The site on this response regulator receiver protein from Calditrichota posed a mixed chemical problem. Leucines, an isoleucine and phenylalanines offered a greasy surface, but charged side chains, polar groups and a loop backbone lay right beside them. A binder had to cover the hydrocarbon without stranding those polar groups away from water.

Target sequence: MASILFVDDDTQTLILAKLFMEKEGFIVHGCGDTQKARKVLEKNKIDLIITDVGLPGENGLQFYDWLQTQEAYKNIPVLFVSAHAVGFDEHLTKHRDRFIAKPLFFPDLISRLKKELNL

Starting design, a 93-residue minibinder: RRRRRRRRGFDDDFDFEFRFRRRGEFREALRSYRKQAEQLLLYMKEEGIDREEYERFANIFEDLKERPPKDGDVELDYEAFKDFLDEMIEAVQ

The target's nonpolar surface included I15, L16, L19, F20, F105 and F106, with D10, Q12, T13, K23 and K102 around it. The binder faced this site with its second and fourth helices. All structures here were predicted, and every verdict on binding was computed from them, with nothing measured. Each variant was made from the incumbent, the best design up to that point, and compared with it. Swaps always refer to binder residues.

Variant G24E+S32D+E46D behaved in the predictions as an improved binder and became the incumbent. On helix 2, S32 had only grazed target P103, whereas D32 lay against target K102, plausibly a welcome neighbor for an acid. The shorter D46 gave up the salt bridge that E46 had made with target K23, and position 24 had no lasting contact before or after. The gain could not be assigned to any one swap, but all three were carried forward.

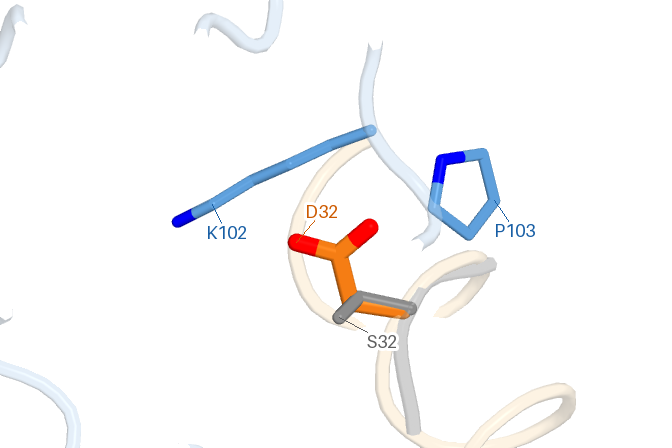
S32D beside target K102 and P103, with the old side chain in gray, the new one in orange and target residues in blue. These views use one predicted model apiece and draw its polar contacts as dashes; the text follows the consensus of the predictions, so the two can differ.

D32E+Y33W+L85A was expected to weaken the complex greatly, and it was dropped. The variant could not be placed on the target with confidence, so only the old contacts offered clues. D32 had met target K102, Y33 had brushed target D10 and Q12, and L85 on helix 4 had rested against that same Q12. A bulky indole at this polar edge, a longer acid or the loss of leucine's bulk could each have contributed.

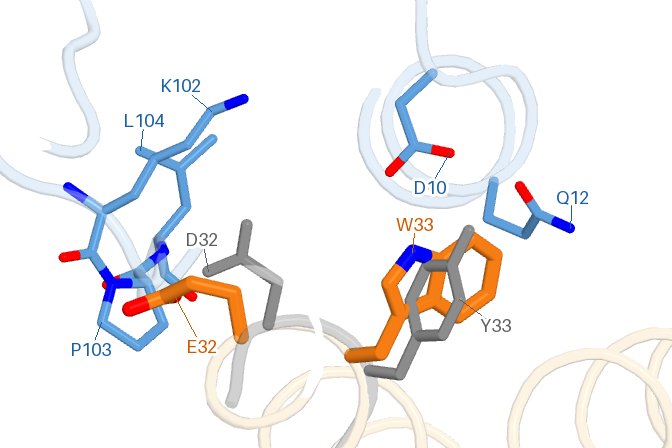
Y33W and D32E, overlaid on the earlier design's pose, with target D10, Q12, K102, P103 and L104.

For Q36L, predicted affinity was greatly improved, and this variant took over as incumbent. Q36 on helix 2 had hydrogen-bonded to target T13 while touching L16. Leucine surrendered that bond, kept the L16 contact and added target Q12 and F106, while binder Y33 settled against target D10. The likely lesson was that position 36 faced a mostly hydrophobic patch, where burying hydrocarbon was worth more than the amide's hydrogen bond.

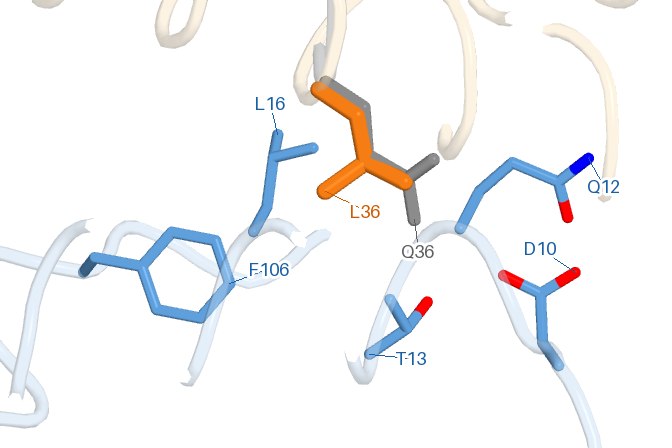
Q36L among target D10, Q12, T13, L16 and F106.

Versus that incumbent, the Y33K variant was predicted to be much the stronger binder, and it was kept. Y33 had lain against target D10 and Q12 and hydrogen-bonded to both. Lysine retained a hydrogen bond to Q12 and formed a salt bridge with D10. Elsewhere, binder K82 gained a backbone hydrogen bond with target Q12, and binder L36 lost touch with that residue. A flexible, positive side chain apparently suited this acidic edge better than a neutral ring.

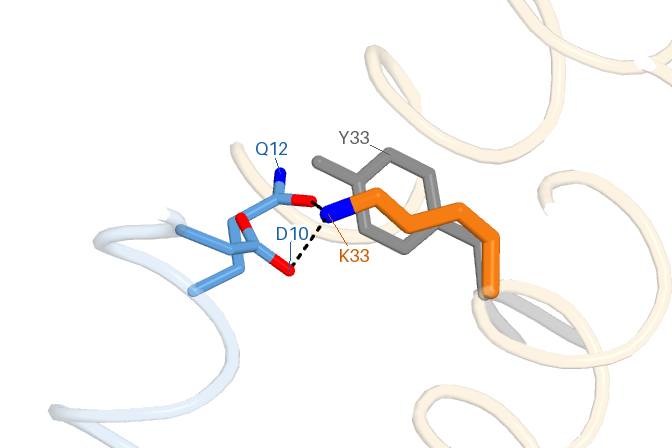
Y33K next to target D10 and Q12.

The Y43L variant looked, in the model, like neither a better nor a worse binder, so Y43 stayed. The tyrosine on helix 2 had covered target L19 and F20. Leucine covered both and also reached K23, which suggested that nonpolar bulk served here without any need for the ring or its hydroxyl.

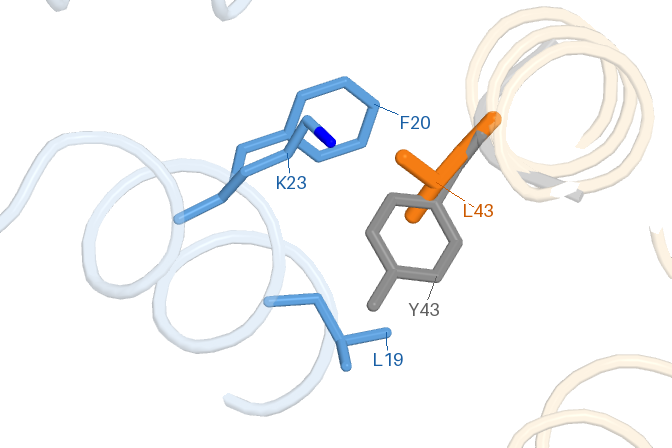
Y43L with target L19, F20 and K23.

For P68A+I89L+Q93D, the predicted outcome was a large loss of affinity, with no dependable placement on the target. I89 on helix 4 had sat against target Q12, I15 and L16, the terminal Q93 had skimmed I15, and the loop residue P68 had made no lasting contact. Removing proline might have loosened the fold, or an added acid might have sat poorly near I15, but the swaps could not be separated.

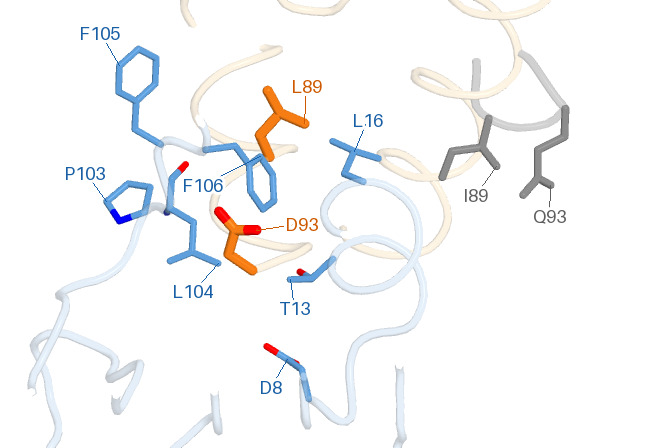
I89L and Q93D, overlaid on the earlier design's pose, with target residues including T13, L16, F105 and F106.

Variant I89L behaved computationally as an equivalent of the incumbent and was not adopted. Leucine met the same target residues as isoleucine, Q12, I15 and L16, so the surface seemed to accept either branching pattern. This pointed to P68A, Q93D or the combination as the source of the preceding loss.

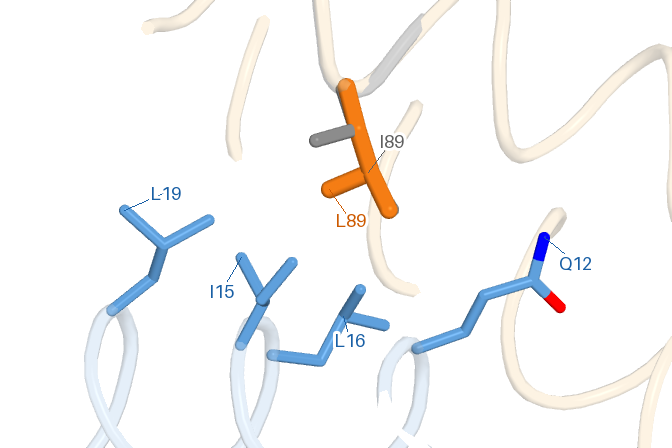
I89L facing target Q12, I15, L16 and L19.

D32Y+E47R+I89L was expected to weaken the complex, and the incumbent stood. Y32 kept the contact with target K102, added P103 and hydrogen-bonded to T13. R47 on helix 2 still touched target K23 but lost the salt bridge made by E47. L89 slipped off target L16, and binder K35 off target F105. Since I89L alone had been neutral, suspicion fell on the other swaps, each of which removed an acid beside a target lysine. A broader footprint at position 32 did not ensure a better result.

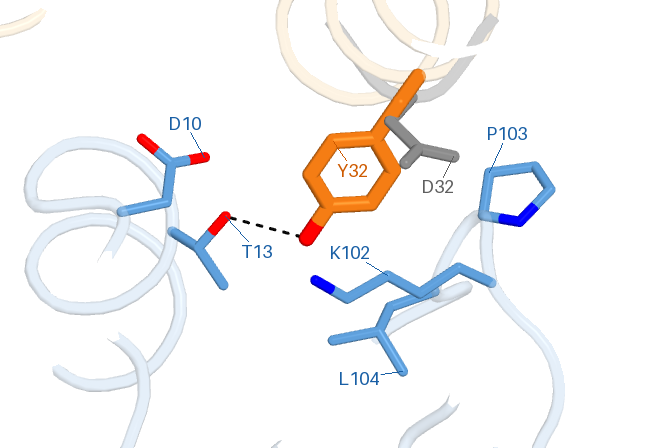
D32Y with target D10, T13, K102, P103 and L104.

Predicted affinity for Y43L+D46E+D86E was severely compromised. L43 met target F20 and K23 but no longer L19. E46 made no lasting contact where D46 had grazed K23, and on helix 4, E86 lost the hydrogen bond from D86 to target Q12. Y43L had been tolerated alone and E46 had been present in the starting design, which made D86E the leading suspect, though not a proven one.

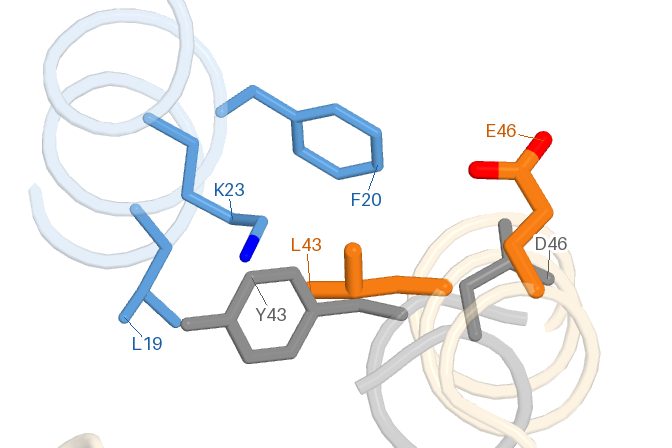
Y43L and D46E near target L19, F20 and K23.

Against the incumbent, L36Y+Q39V+K82N was predicted to be far the weaker binder. Q39 on helix 2 had nestled against target F20 and F105 while hydrogen-bonding to the backbone of L104 and F106. Valine, short and without a polar side chain, touched only target L16. Y36 kept L16 but lost F106, and N82 lost the backbone bond with target Q12. The binder also shifted, separating its K35 from target F105 and its I89 from target L16. Losing the hold on the target loop was a plausible cause, although no swap was isolated.

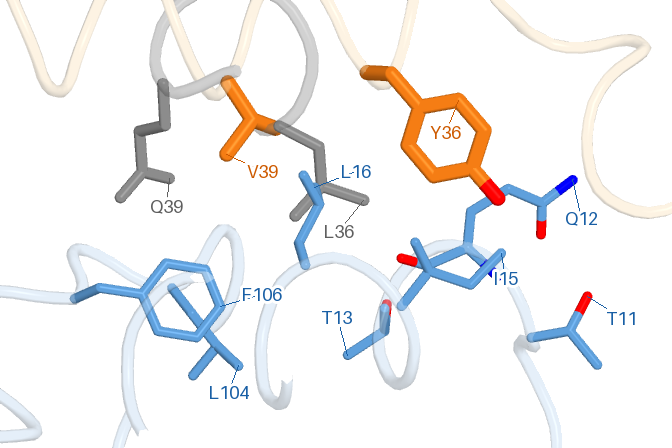
Q39V and L36Y with target residues including Q12, T13, L16, L104 and F106.

The D86E variant looked like a much worse binder in the prediction, which gave no trustworthy arrangement of the complex. D86 had hydrogen-bonded to target Q12, and glutamate offered the same charge one methylene farther out. The position therefore seemed to depend on precise reach. This swap could also have accounted for the loss with Y43L+D46E+D86E.

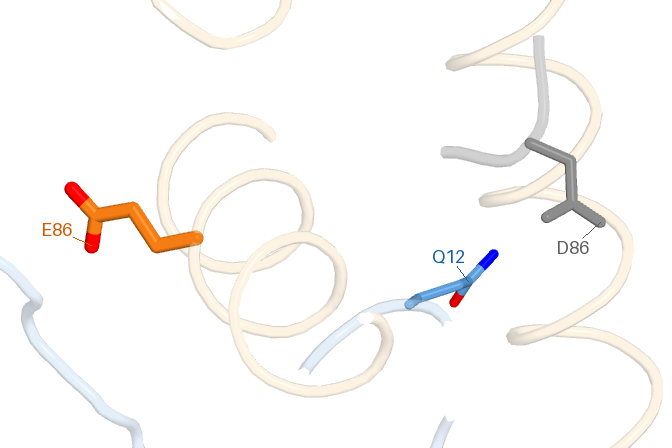
D86E, overlaid on the earlier design's pose, beside target Q12.

For K35V+K82Q+L85Q, the computed outcome was a large loss of affinity. K35 on helix 2 had stretched across target P103 and F105, while valine reached only P103. Q82 preserved the backbone bond with target Q12, and Q85 still leaned on it. These modest changes did not fully explain so large a drop. Lost cover over F105 may have mattered, as may valine's poorer fit to a helix or the polarity introduced at 85.

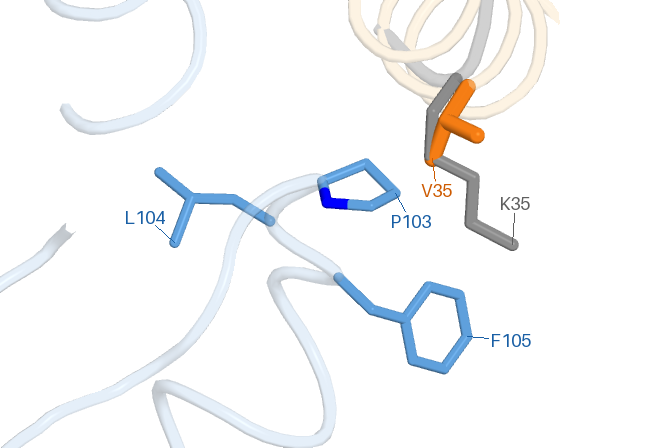
K35V against target P103, L104 and F105.

Variant M88I behaved in the model as a binder equal to the incumbent, and M88 remained. Neither side chain at this helix 4 position made lasting contact with the target, consistent with a conservative swap outside the interface.

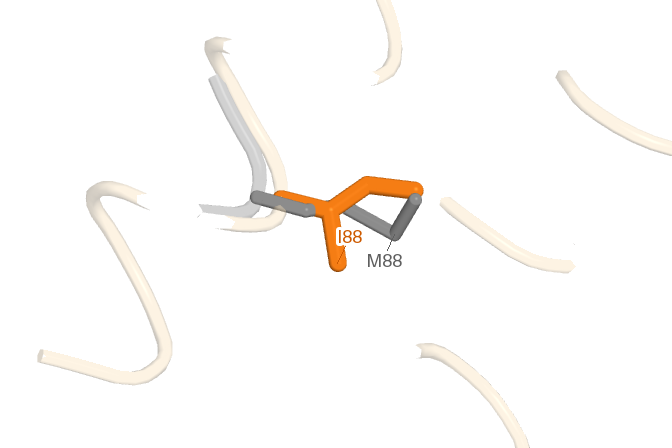
M88I, with no target residue near enough to be drawn.

Q93N was expected to leave the complex essentially unchanged and was not carried forward. The terminal glutamine had only skimmed target I15, and the shorter asparagine fell out of reach. That glancing contact apparently contributed little.

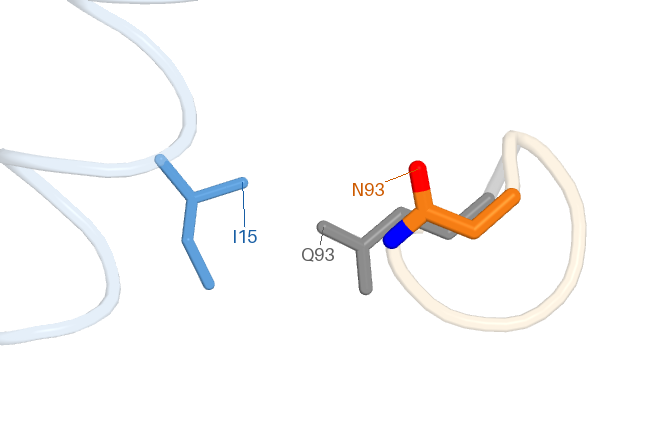
Q93N near target I15.

Predicted affinity for E28R+L85F+D86P was badly compromised, and the binding geometry was uncertain. E28 on helix 2 had brushed target A83 and H84, while L85 and D86 had both engaged target Q12. Proline could not supply the aspartate's hydrogen bond and might have distorted helix 4. The charge reversal at 28 and the larger ring at 85 could not be judged separately.

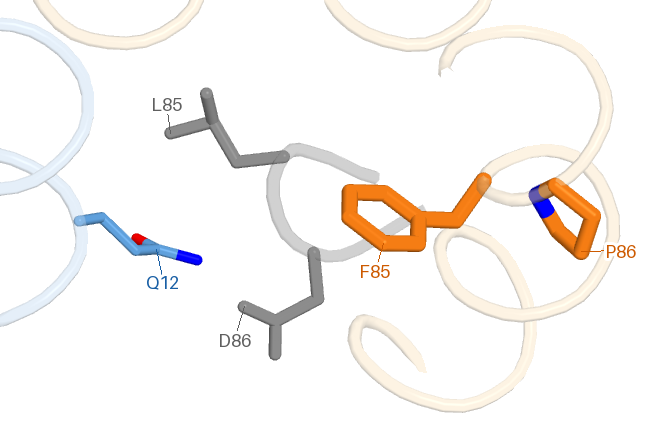
L85F and D86P, overlaid on the earlier design's pose, around target Q12.

Versus the incumbent, Q39V+L40M+L85T was probably a far weaker binder, and no reliable complex emerged from the prediction. The swaps removed the amide that had bonded to the target's L104 and F106 backbone, and replaced the leucines that had met target L16 and Q12. This was another large loss involving Q39V, but again in the company of other changes.

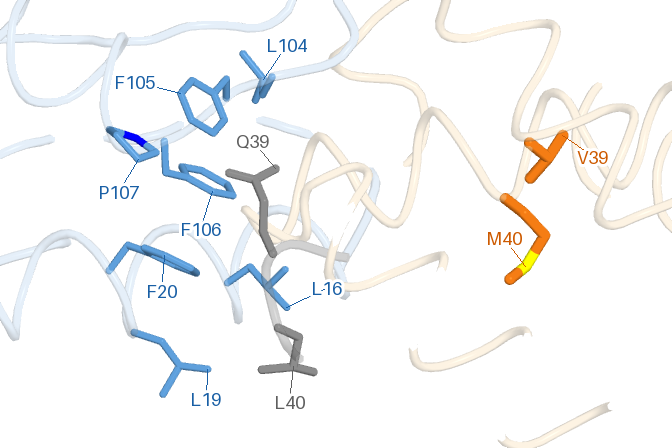
Q39V and L40M, overlaid on the earlier design's pose, with target residues including L16, F20, L104 and F106.

The E28D variant looked neither better nor worse in the prediction, so E28 was retained. Aspartate kept the charge but lost the faint contact with target A83 and H84, suggesting that this contact was peripheral.

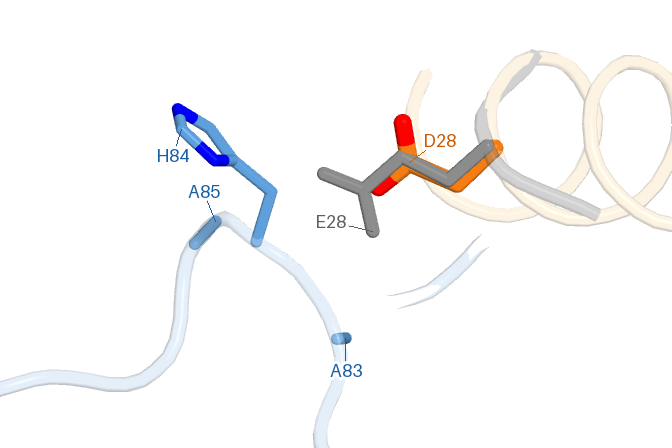
E28D near target A83, H84 and A85.

For L40V, the predicted outcome was a large loss of affinity, and the variant found no credible position on the target. L40 on helix 2 had pressed against target L16. Valine was just as nonpolar, but shorter and branched close to the backbone, so it may have left a gap or destabilized the helix.

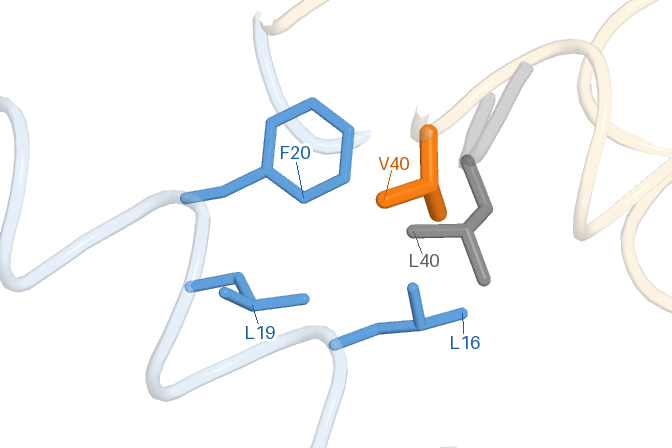
L40V, overlaid on the earlier design's pose, with target L16, L19 and F20.

The best design overall was G24E+S32D+Y33K+Q36L+E46D, which had a confidently modelled interface and was predicted to bind far better than the start.

Final sequence: RRRRRRRRGFDDDFDFEFRFRRREEFREALRDKRKLAEQLLLYMKDEGIDREEYERFANIFEDLKERPPKDGDVELDYEAFKDFLDEMIEAVQ

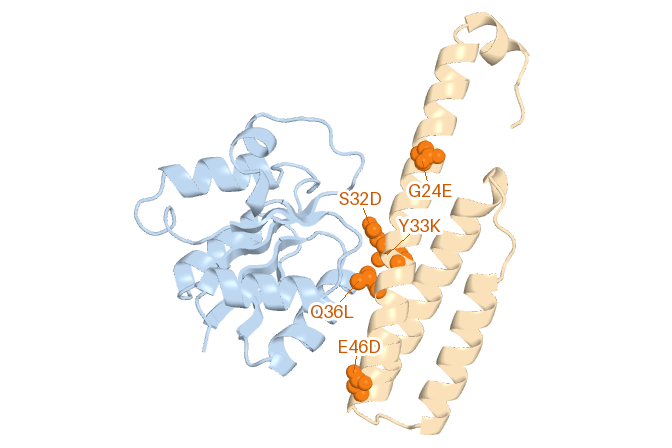
The whole final complex, with the target in pale blue, the binder in pale orange and side chains that differ from the start as orange spheres.

The predictions favored a hydrophobic center with well-fitted polar partners around it. In the center, the target preferred leucine to glutamine at binder position 36, against its L16 and F106, and leucine to valine at 40. Binder positions 43 and 89 were more forgiving, each accepting leucine as a single swap. At the polar edge, the clearest preferences were lysine at 33, paired with target D10 and Q12, and aspartate at 86, bonded to target Q12.

Other preferences rested only on combined swaps and were less certain. These were binder Q39 for the target's L104 and F106 backbone, the long K35 across target P103 and F105, L85 against target Q12, and acids at 32 and 47 beside target K102 and K23. Conservative swaps at 28, 88 and 93 offered no predicted gain. Above all, the predictions argued against shortening the leucine at 40 or lengthening the acid at 86, since matching a residue's chemistry was not enough where its shape and reach changed.